A lone tryptophan sits on a loop at our target site, in the company of several phenylalanines. The target is a plastid lipid-associated protein/fibrillin conserved domain-containing protein from Mesangiospermae, and we bring to it a 65-residue minibinder. Every structure and binding effect here is computed, and none is measured.

The target sequence: MSLAALTLSSPLTVSTTTKQKPRPPHNPKPKITCSSLTTQSQSAKQHLLNLISDQERGLKTQNDTNKRDSIIKSIDAMAVLGRNTVTTGDSLSATWRLLWTTEKEQLFIIEKAYLFGTQAGDVLQVIDVDNKTLNNVITFPPDGVFFVRSSIEIASSQRVNFKFTSAVLRGKNWEFPLPPFGQGWFETVYLDDEIRVVKDIRDDYLVVERAPYNWKE

The starting binder: DLIEEFKEKLEKADDFDEAKEIVKEFRDEVRESGDPDLEDPDEFFDLMEVILKALRKFKKARAQQ

Structure prediction before any mutation:
Amino acid sequence: MSLAALTLSSPLTVSTTTKQKPRPPHNPKPKITCSSLTTQSQSAKQHLLNLISDQERGLKTQNDTNKRDSIIKSIDAMAVLGRNTVTTGDSLSATWRLLWTTEKEQLFIIEKAYLFGTQAGDVLQVIDVDNKTLNNVITFPPDGVFFVRSSIEIASSQRVNFKFTSAVLRGKNWEFPLPPFGQGWFETVYLDDEIRVVKDIRDDYLVVERAPYNWKE
Amino acid sequence: DLIEEFKEKLEKADDFDEAKEIVKEFRDEVRESGDPDLEDPDEFFDLMEVILKALRKFKKARAQQ
Repeated sequence: MSLAALTLSSPLTVSTTTKQKPRPPHNPKPKITCSSLTTQSQSAKQHLLNLISDQERGLKTQNDTNKRDSIIKSIDAMAVLGRNTVTTGDSLSATWRLLWTTEKEQLFIIEKAYLFGTQAGDVLQVIDVDNKTLNNVITFPPDGVFFVRSSIEIASSQRVNFKFTSAVLRGKNWEFPLPPFGQGWFETVYLDDEIRVVKDIRDDYLVVERAPYNWKE
Repeated sequence: DLIEEFKEKLEKADDFDEAKEIVKEFRDEVRESGDPDLEDPDEFFDLMEVILKALRKFKKARAQQ
């Protein structure tokens, strides 16, 4: 299975379940590792989040080279901040929701959501490091979902290899398997308690947030 | 049974062209049967084709190997 399923290997999020403004990670009390976030790190993170906040997960970025370049520069700054960190540990396990991507396959599917009579909802990457699984999900409320199951293998401190194992397109009262073509890798170049910044084998980029829920099949 | 045969064929497809042909064949069969459980079979099949087409388009970027 190739690359549309691959667009789903690093799922992107839509804030459809958070019907109020999609925003960067919900900021309850100060989290955890106060010493792991510097003032410089917070500023770079906020800059990235501001740049992507009005790009409709990347749909608008495709036609705006200056904006795309600015976002990629900001991603590179985040990668520098994340250098030498281990991003493939337990903190990688989560339901991740798409904020922004350059992956044309995901953007194509999101753009064509009207074929379900709706819009694409949340786009997710559900990662479980202990069980070595990755589920890529595109939701199409109220009842539609496309998801790809994958096995994963930790390849380095920041790189994960994946291979698709099955794919499903589901509607209100039907469900169909799809051929699971695809494999590759991604690197999480920055990860904290709220967001994850990703580069992959195809030189695509993703920015995702921890979803406020756990997705279940 | 018709749906089960379709699911089995699609799961076993070896490439995108075969999968697309299986979807087209099933589409014709569903139209002939008039099955009301598929709320809008044309919409369903259009989405299947969109997804399969997207899968094909981007396979090459990874397969530079």

Each round makes substitutions in the parent sequence, the best binder so far.

## Round 1: F26K and L47H

F26K puts a charge in binder helix 2, and L47H a polar ring in helix 3. The start has no reliable placement on the target, so we have no contacts to consult. What is the predicted consequence for binding?

Decline. The variant also fails to settle, so contacts cannot explain why. We keep the start.

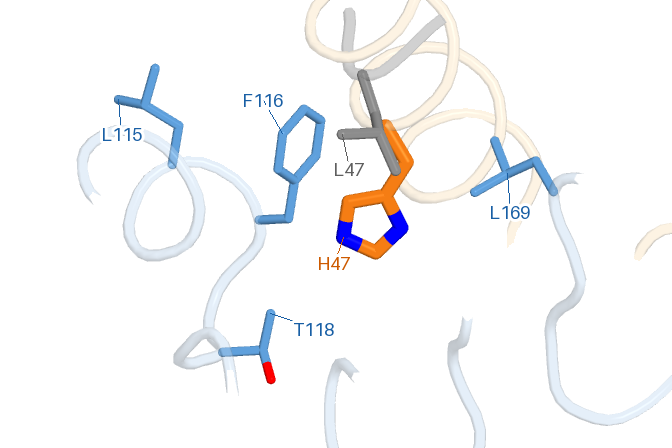
L47H is shown with target L115, F116, T118 and L169, with the old side chain gray, the new one orange and target residues blue. Throughout, dashed lines are the polar contacts of just the one model drawn; the discussion ignores those that don't recur across predictions.

## Round 2: L55A and R56Y

Still without contacts to guide us, we shrink one helix 3 residue with L55A and make its neighbor aromatic with R56Y. Should this binder be stronger or weaker than the parent sequence?

Far stronger, by prediction. It now docks convincingly, with both new residues against target F181. A methyl group and a ring plausibly suit that phenylalanine, though we cannot divide the credit. Both carry forward.

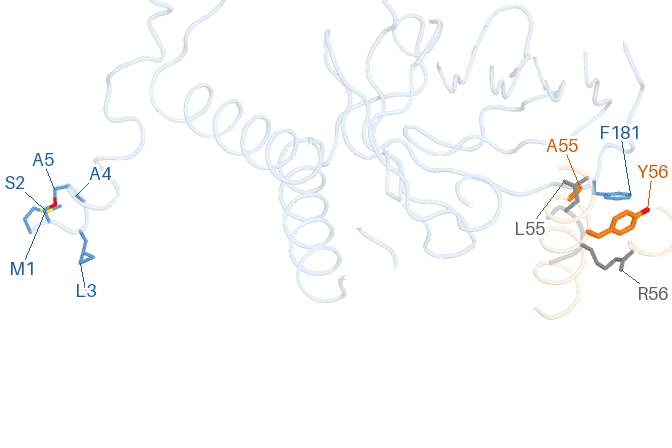
L55A and R56Y are shown with target F181 and M1 through A5.

## Round 3: E43Y and K59E

E43Y replaces a binder loop residue that grazes target F116, while K59E reverses a helix 3 charge lying against target F181. Is the pair harmful or helpful to the modelled complex?

Very harmful. No dependable pose survives. Lysine's long hydrocarbon stem may suit the ring better than glutamate does, but the tyrosine could also be responsible. Both are dropped.

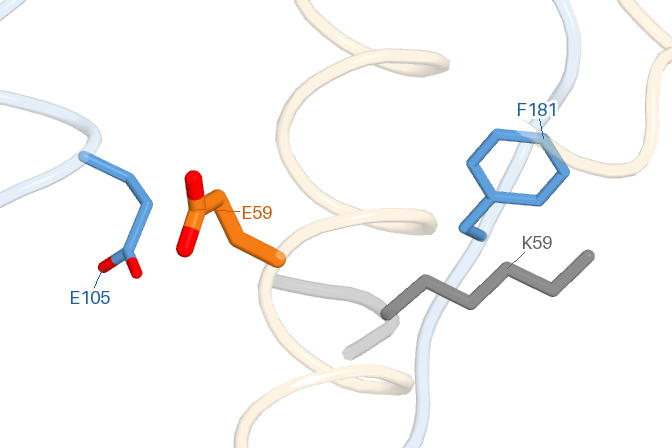
K59E, laid onto the earlier design's pose, is shown with target E105 and F181.

## Round 4: E43N, F44I and A54W

E43N changes the same loop residue near target F116. In helix 3, F44I replaces a ring touching target L169, R170, G171, W174 and F176, and A54W enlarges an alanine against target E105 and I109. Do you expect a gain, a loss or a wash?

A large predicted loss. N43 brushes target L115, I44 keeps only W174, and W54 meets target L6 and E105. Binder V50 loses target I109 and K112, suggesting that the tryptophan's bulk displaces the helix. The parent sequence stands.

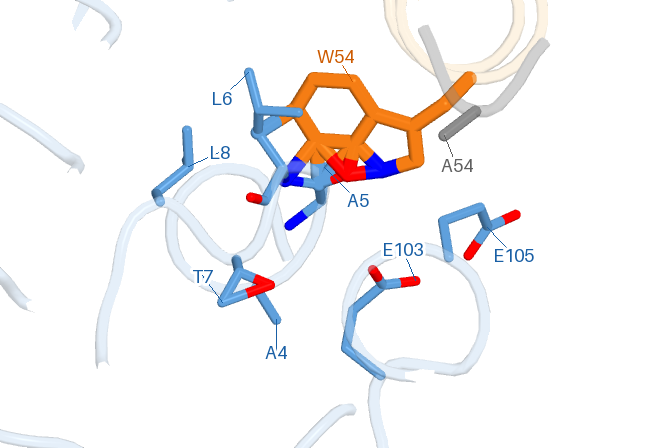
A54W is shown with target L6, E103 and E105.

## Round 5: E43N, V50P and A55L

E43N returns with two helix 3 substitutions. V50P replaces a valine touching target F108, I109, K112 and F116, and A55L restores leucine beside target F181. In what direction, if any, would binding move?

Sharply downward, the prediction says. N43 only grazes target F116, P50 retains F108 and K112, and L55 reaches target F146 and L178 instead of F181. Undoing the earlier alanine may be costly, but it is not isolated here. Nothing is kept.

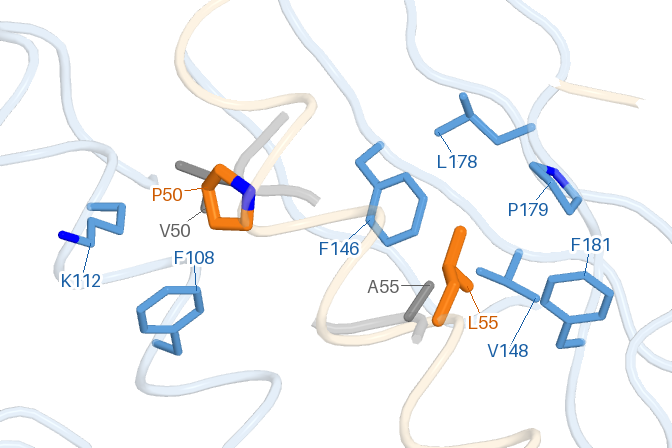
V50P and A55L are shown with target F108, K112, F146, L178 and F181.

## Round 6: E43N, F44I and V50P

Now E43N, F44I and V50P come together. The old glutamate skims target F116, the phenylalanine lies by target L169 and W174, and the valine faces the target helix around K112. Might we expect poorer binding?

No, it should bind better. N43 hydrogen-bonds to the backbone of target F116, I44 nestles among target F140, G144, L169 and W174, and P50 meets target F108, K112 and F116. Binder E39 and D42 add backbone hydrogen bonds to target W174 and T118, respectively.

Each substitution has already appeared in a losing variant, so context matters. Perhaps proline adjusts the helix while isoleucine seats its beginning, a fit that added bulk at 54 or 55 could disturb. All three carry forward.

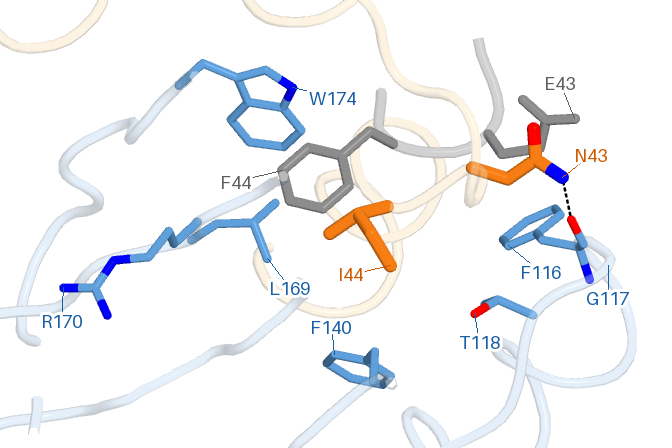
F44I and E43N are shown with target F116, T118, F140, L169 and W174.

## Round 7: D40Y and L47F

D40Y alters a loop residue just within reach of target W174. L47F enlarges a helix 3 leucine set among target K112, A113, F116 and F140. Which word describes the predicted effect?

Decline, and a steep one. Y40 lies against target W174 and F176, and F47 adds target L115 and L169. However, binder L38 loses W174 and F176, and binder E39 loses its hydrogen bond. The new rings may dislodge the loop, and neither stays.

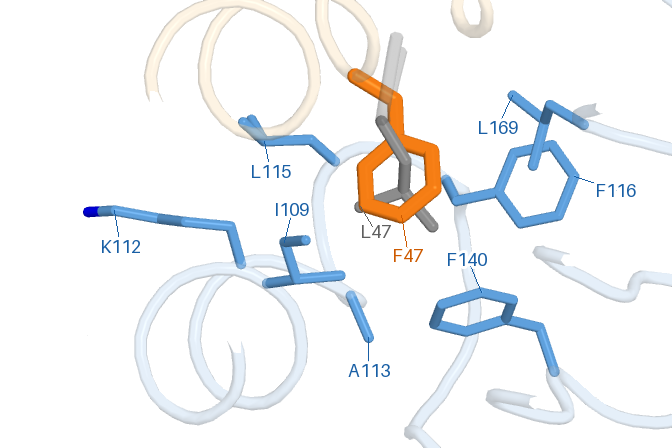
L47F is shown with target K112, A113, F116 and F140.

## Round 8: D46M and A55I

In helix 3, D46M replaces an aspartate resting on target F116, and A55I an alanine now only brushing target F181. Is this greasier variant predicted to be stronger or weaker?

Much weaker, with no trustworthy placement left. Branched isoleucine may fit poorly where alanine sits, although the methionine could share the blame. We retain the parent sequence.

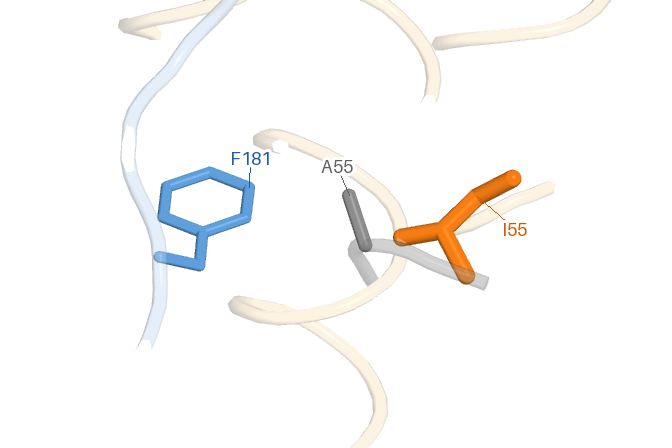
A55I, laid onto the earlier design's pose, is shown with target F181.

## Round 9: D37G and F45V

D37G removes a loop side chain at the fringe of target N173 and W174. F45V trims a helix 3 ring that contacts target W174 and F176. Should this help or harm the complex?

It does great harm in the prediction, and the pose becomes uncertain. Lost aromatic packing and a floppier loop are both plausible causes. Both substitutions are discarded.

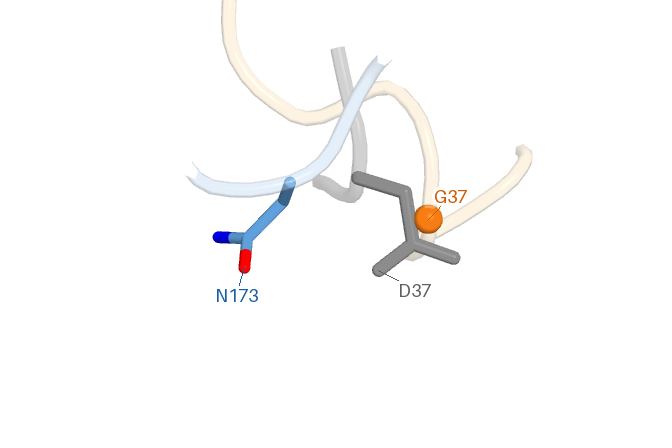
D37G is shown with target N173.

## Round 10: D14K and F58S

D14K reverses a loop charge with no lasting target contact. F58S removes a helix 3 ring touching target E105, F181 and R202. A quick check: gain, loss or wash?

A predicted gain. S58 keeps only E105, and K14 stays clear. Binder A54 and A55 regain target I109 and F181, and binder P41 meets target K172, though N43's hydrogen bond disappears. Serine may let the helix settle, or the added positive charge may help. This becomes the parent sequence.

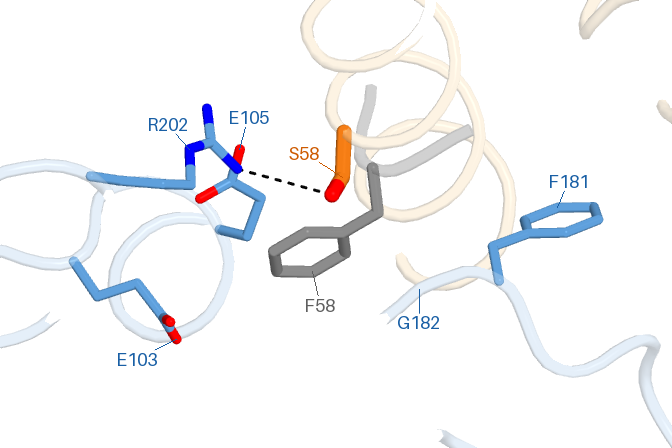
F58S is shown with target E105, F181 and R202.

## Round 11: F26A and L47H

F26A cuts back a helix 2 ring leaning on target F176. L47H replaces the leucine beside target A113 and F140. Which way, if any, does predicted binding go?

Far downward. A26 makes no steady contact, while H47 touches target T118 and F140. As in round 1, losing a ring at 26 accompanies histidine at 47. Either position, or both, may need its hydrophobic side chain, and we keep the originals.

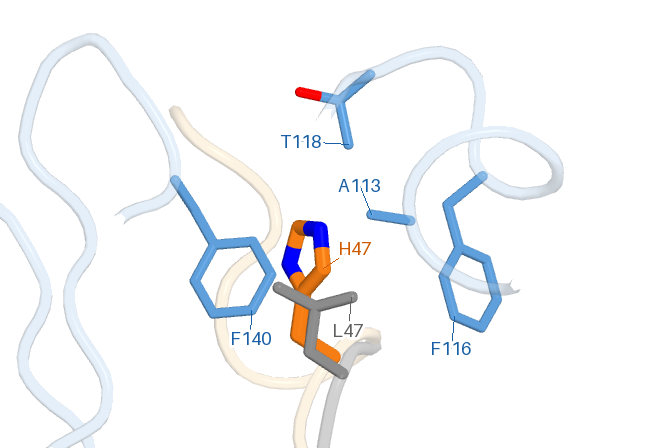
L47H is shown with target A113, F116, T118 and F140.

## Round 12: A54W and A55L

A54W and A55L enlarge neighboring helix 3 alanines, the first against target E105 and I109, the second against target F181. Might this variant bind more poorly?

Yes, poorer binding is expected. Yet W54 hydrogen-bonds to target E103 and adds target F146, V148 and F164, while L55 meets F146, F164 and L178. Binder P50 loses target F116 and binder K53 loses target F108, so the bulk may compromise seating elsewhere. The alanines stay.

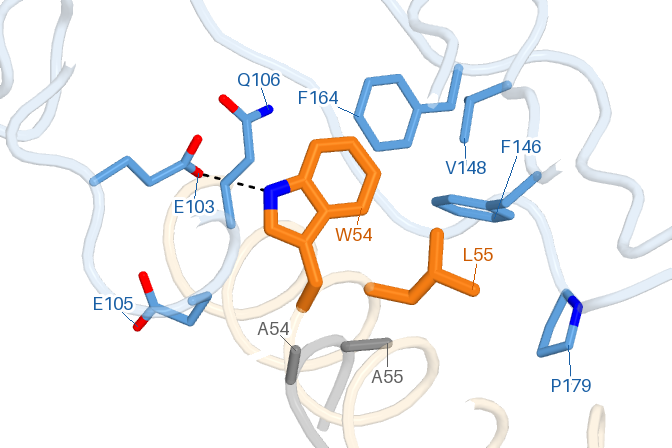
A54W and A55L are shown with target E103, F146, V148 and F164.

## Round 13: E11K, M48I and Y56R

E11K changes a helix 1 residue without steady target contact. In helix 3, M48I replaces a methionine among target L169, F176 and L178, and Y56R removes the ring beside target F181. What is your forecast?

Decline, computed to be large. The binder adopts another pose, with I48 on target I109 and F146, R56 on target L115, and K11 still free. Losing tyrosine may release an anchor at F181. None is retained.

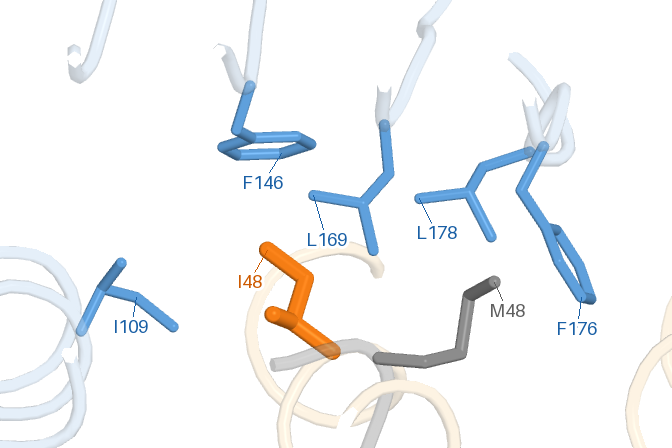
M48I is shown with target I109, F146, L169, F176 and L178.

## Round 14: F16Y and M48I

M48I again replaces the methionine touching target L169, F176 and L178, now alongside F16Y, off the interface in helix 2. Stronger or weaker than the parent sequence?

Weaker, as modelled. Y16 finds no lasting partner, and I48 keeps L169 and F176 but loses L178. Methionine's flexible reach probably matters, though F16Y could affect the fold. The parent sequence holds.

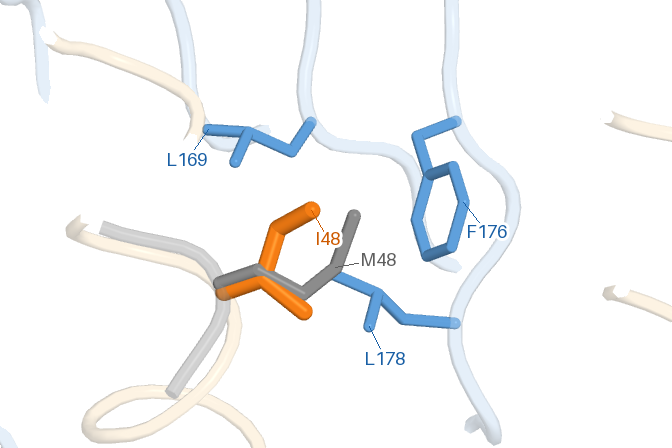
M48I is shown with target L169, F176 and L178.

## Round 15: D15N, A54W and A55L

D15N neutralizes a loop residue off the interface. It joins A54W and A55L, at the alanines facing target E105, I109 and F181. Is this combination helpful or harmful?

Harmful, in the prediction. N15 stays unengaged, W54 again hydrogen-bonds to target E103, and both large residues reach target F146 and F164. Binder S58 loses target E105, and binder R62 loses its hydrogen bond to the backbone of target Q183. Bulk again seems to cost contacts elsewhere, and the variant is dropped.

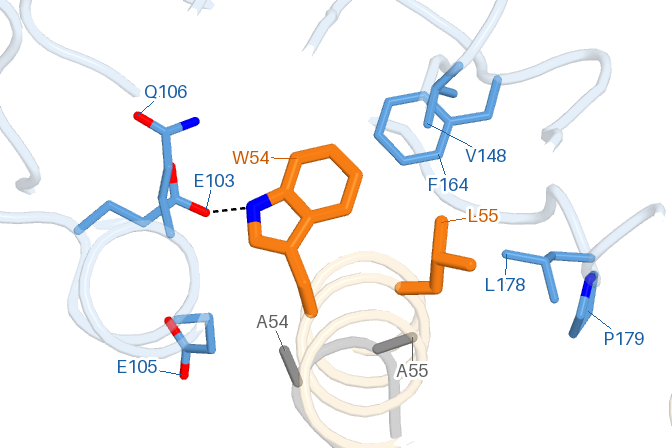
A54W and A55L are shown with target E103, E105, F164 and L178.

## What this target wants

The best design comes from round 10 and carries D14K, E43N, F44I, V50P, L55A, R56Y and F58S. It has a confidently modelled interface and is predicted to bind far better than the start.

Its sequence: DLIEEFKEKLEKAKDFDEAKEIVKEFRDEVRESGDPDLEDPDNIFDLMEPILKAAYKSKKARAQQ

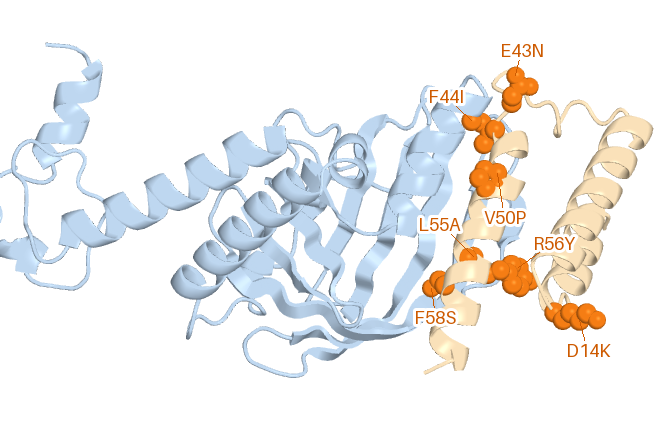
The final complex shows the target in pale blue and the binder in pale orange, with side chains that differ from the start as orange spheres.

The predictions favor a largely hydrophobic face on binder helix 3. They place I44 by target L169 and W174, aromatic F45 on target F176, medium-sized L47 by target A113 and F140, and flexible M48 reaching target L178. Binder F26 also supports the contact with F176, while the loop before helix 3 hydrogen-bonds to W174.

Further along, they favor P50, in company with N43 and I44, against the target helix. Small residues suit binder positions 54, 55 and 58, with A55, Y56 and K59 gathered around target F181.

They discourage bulk at binder positions 54 and 55, rings at 47, branching at 48, an acid at 59, and removal of the aromatics at 26, 45 and 56. Because the substitutions always come in groups, each of these preferences is an inference from combinations.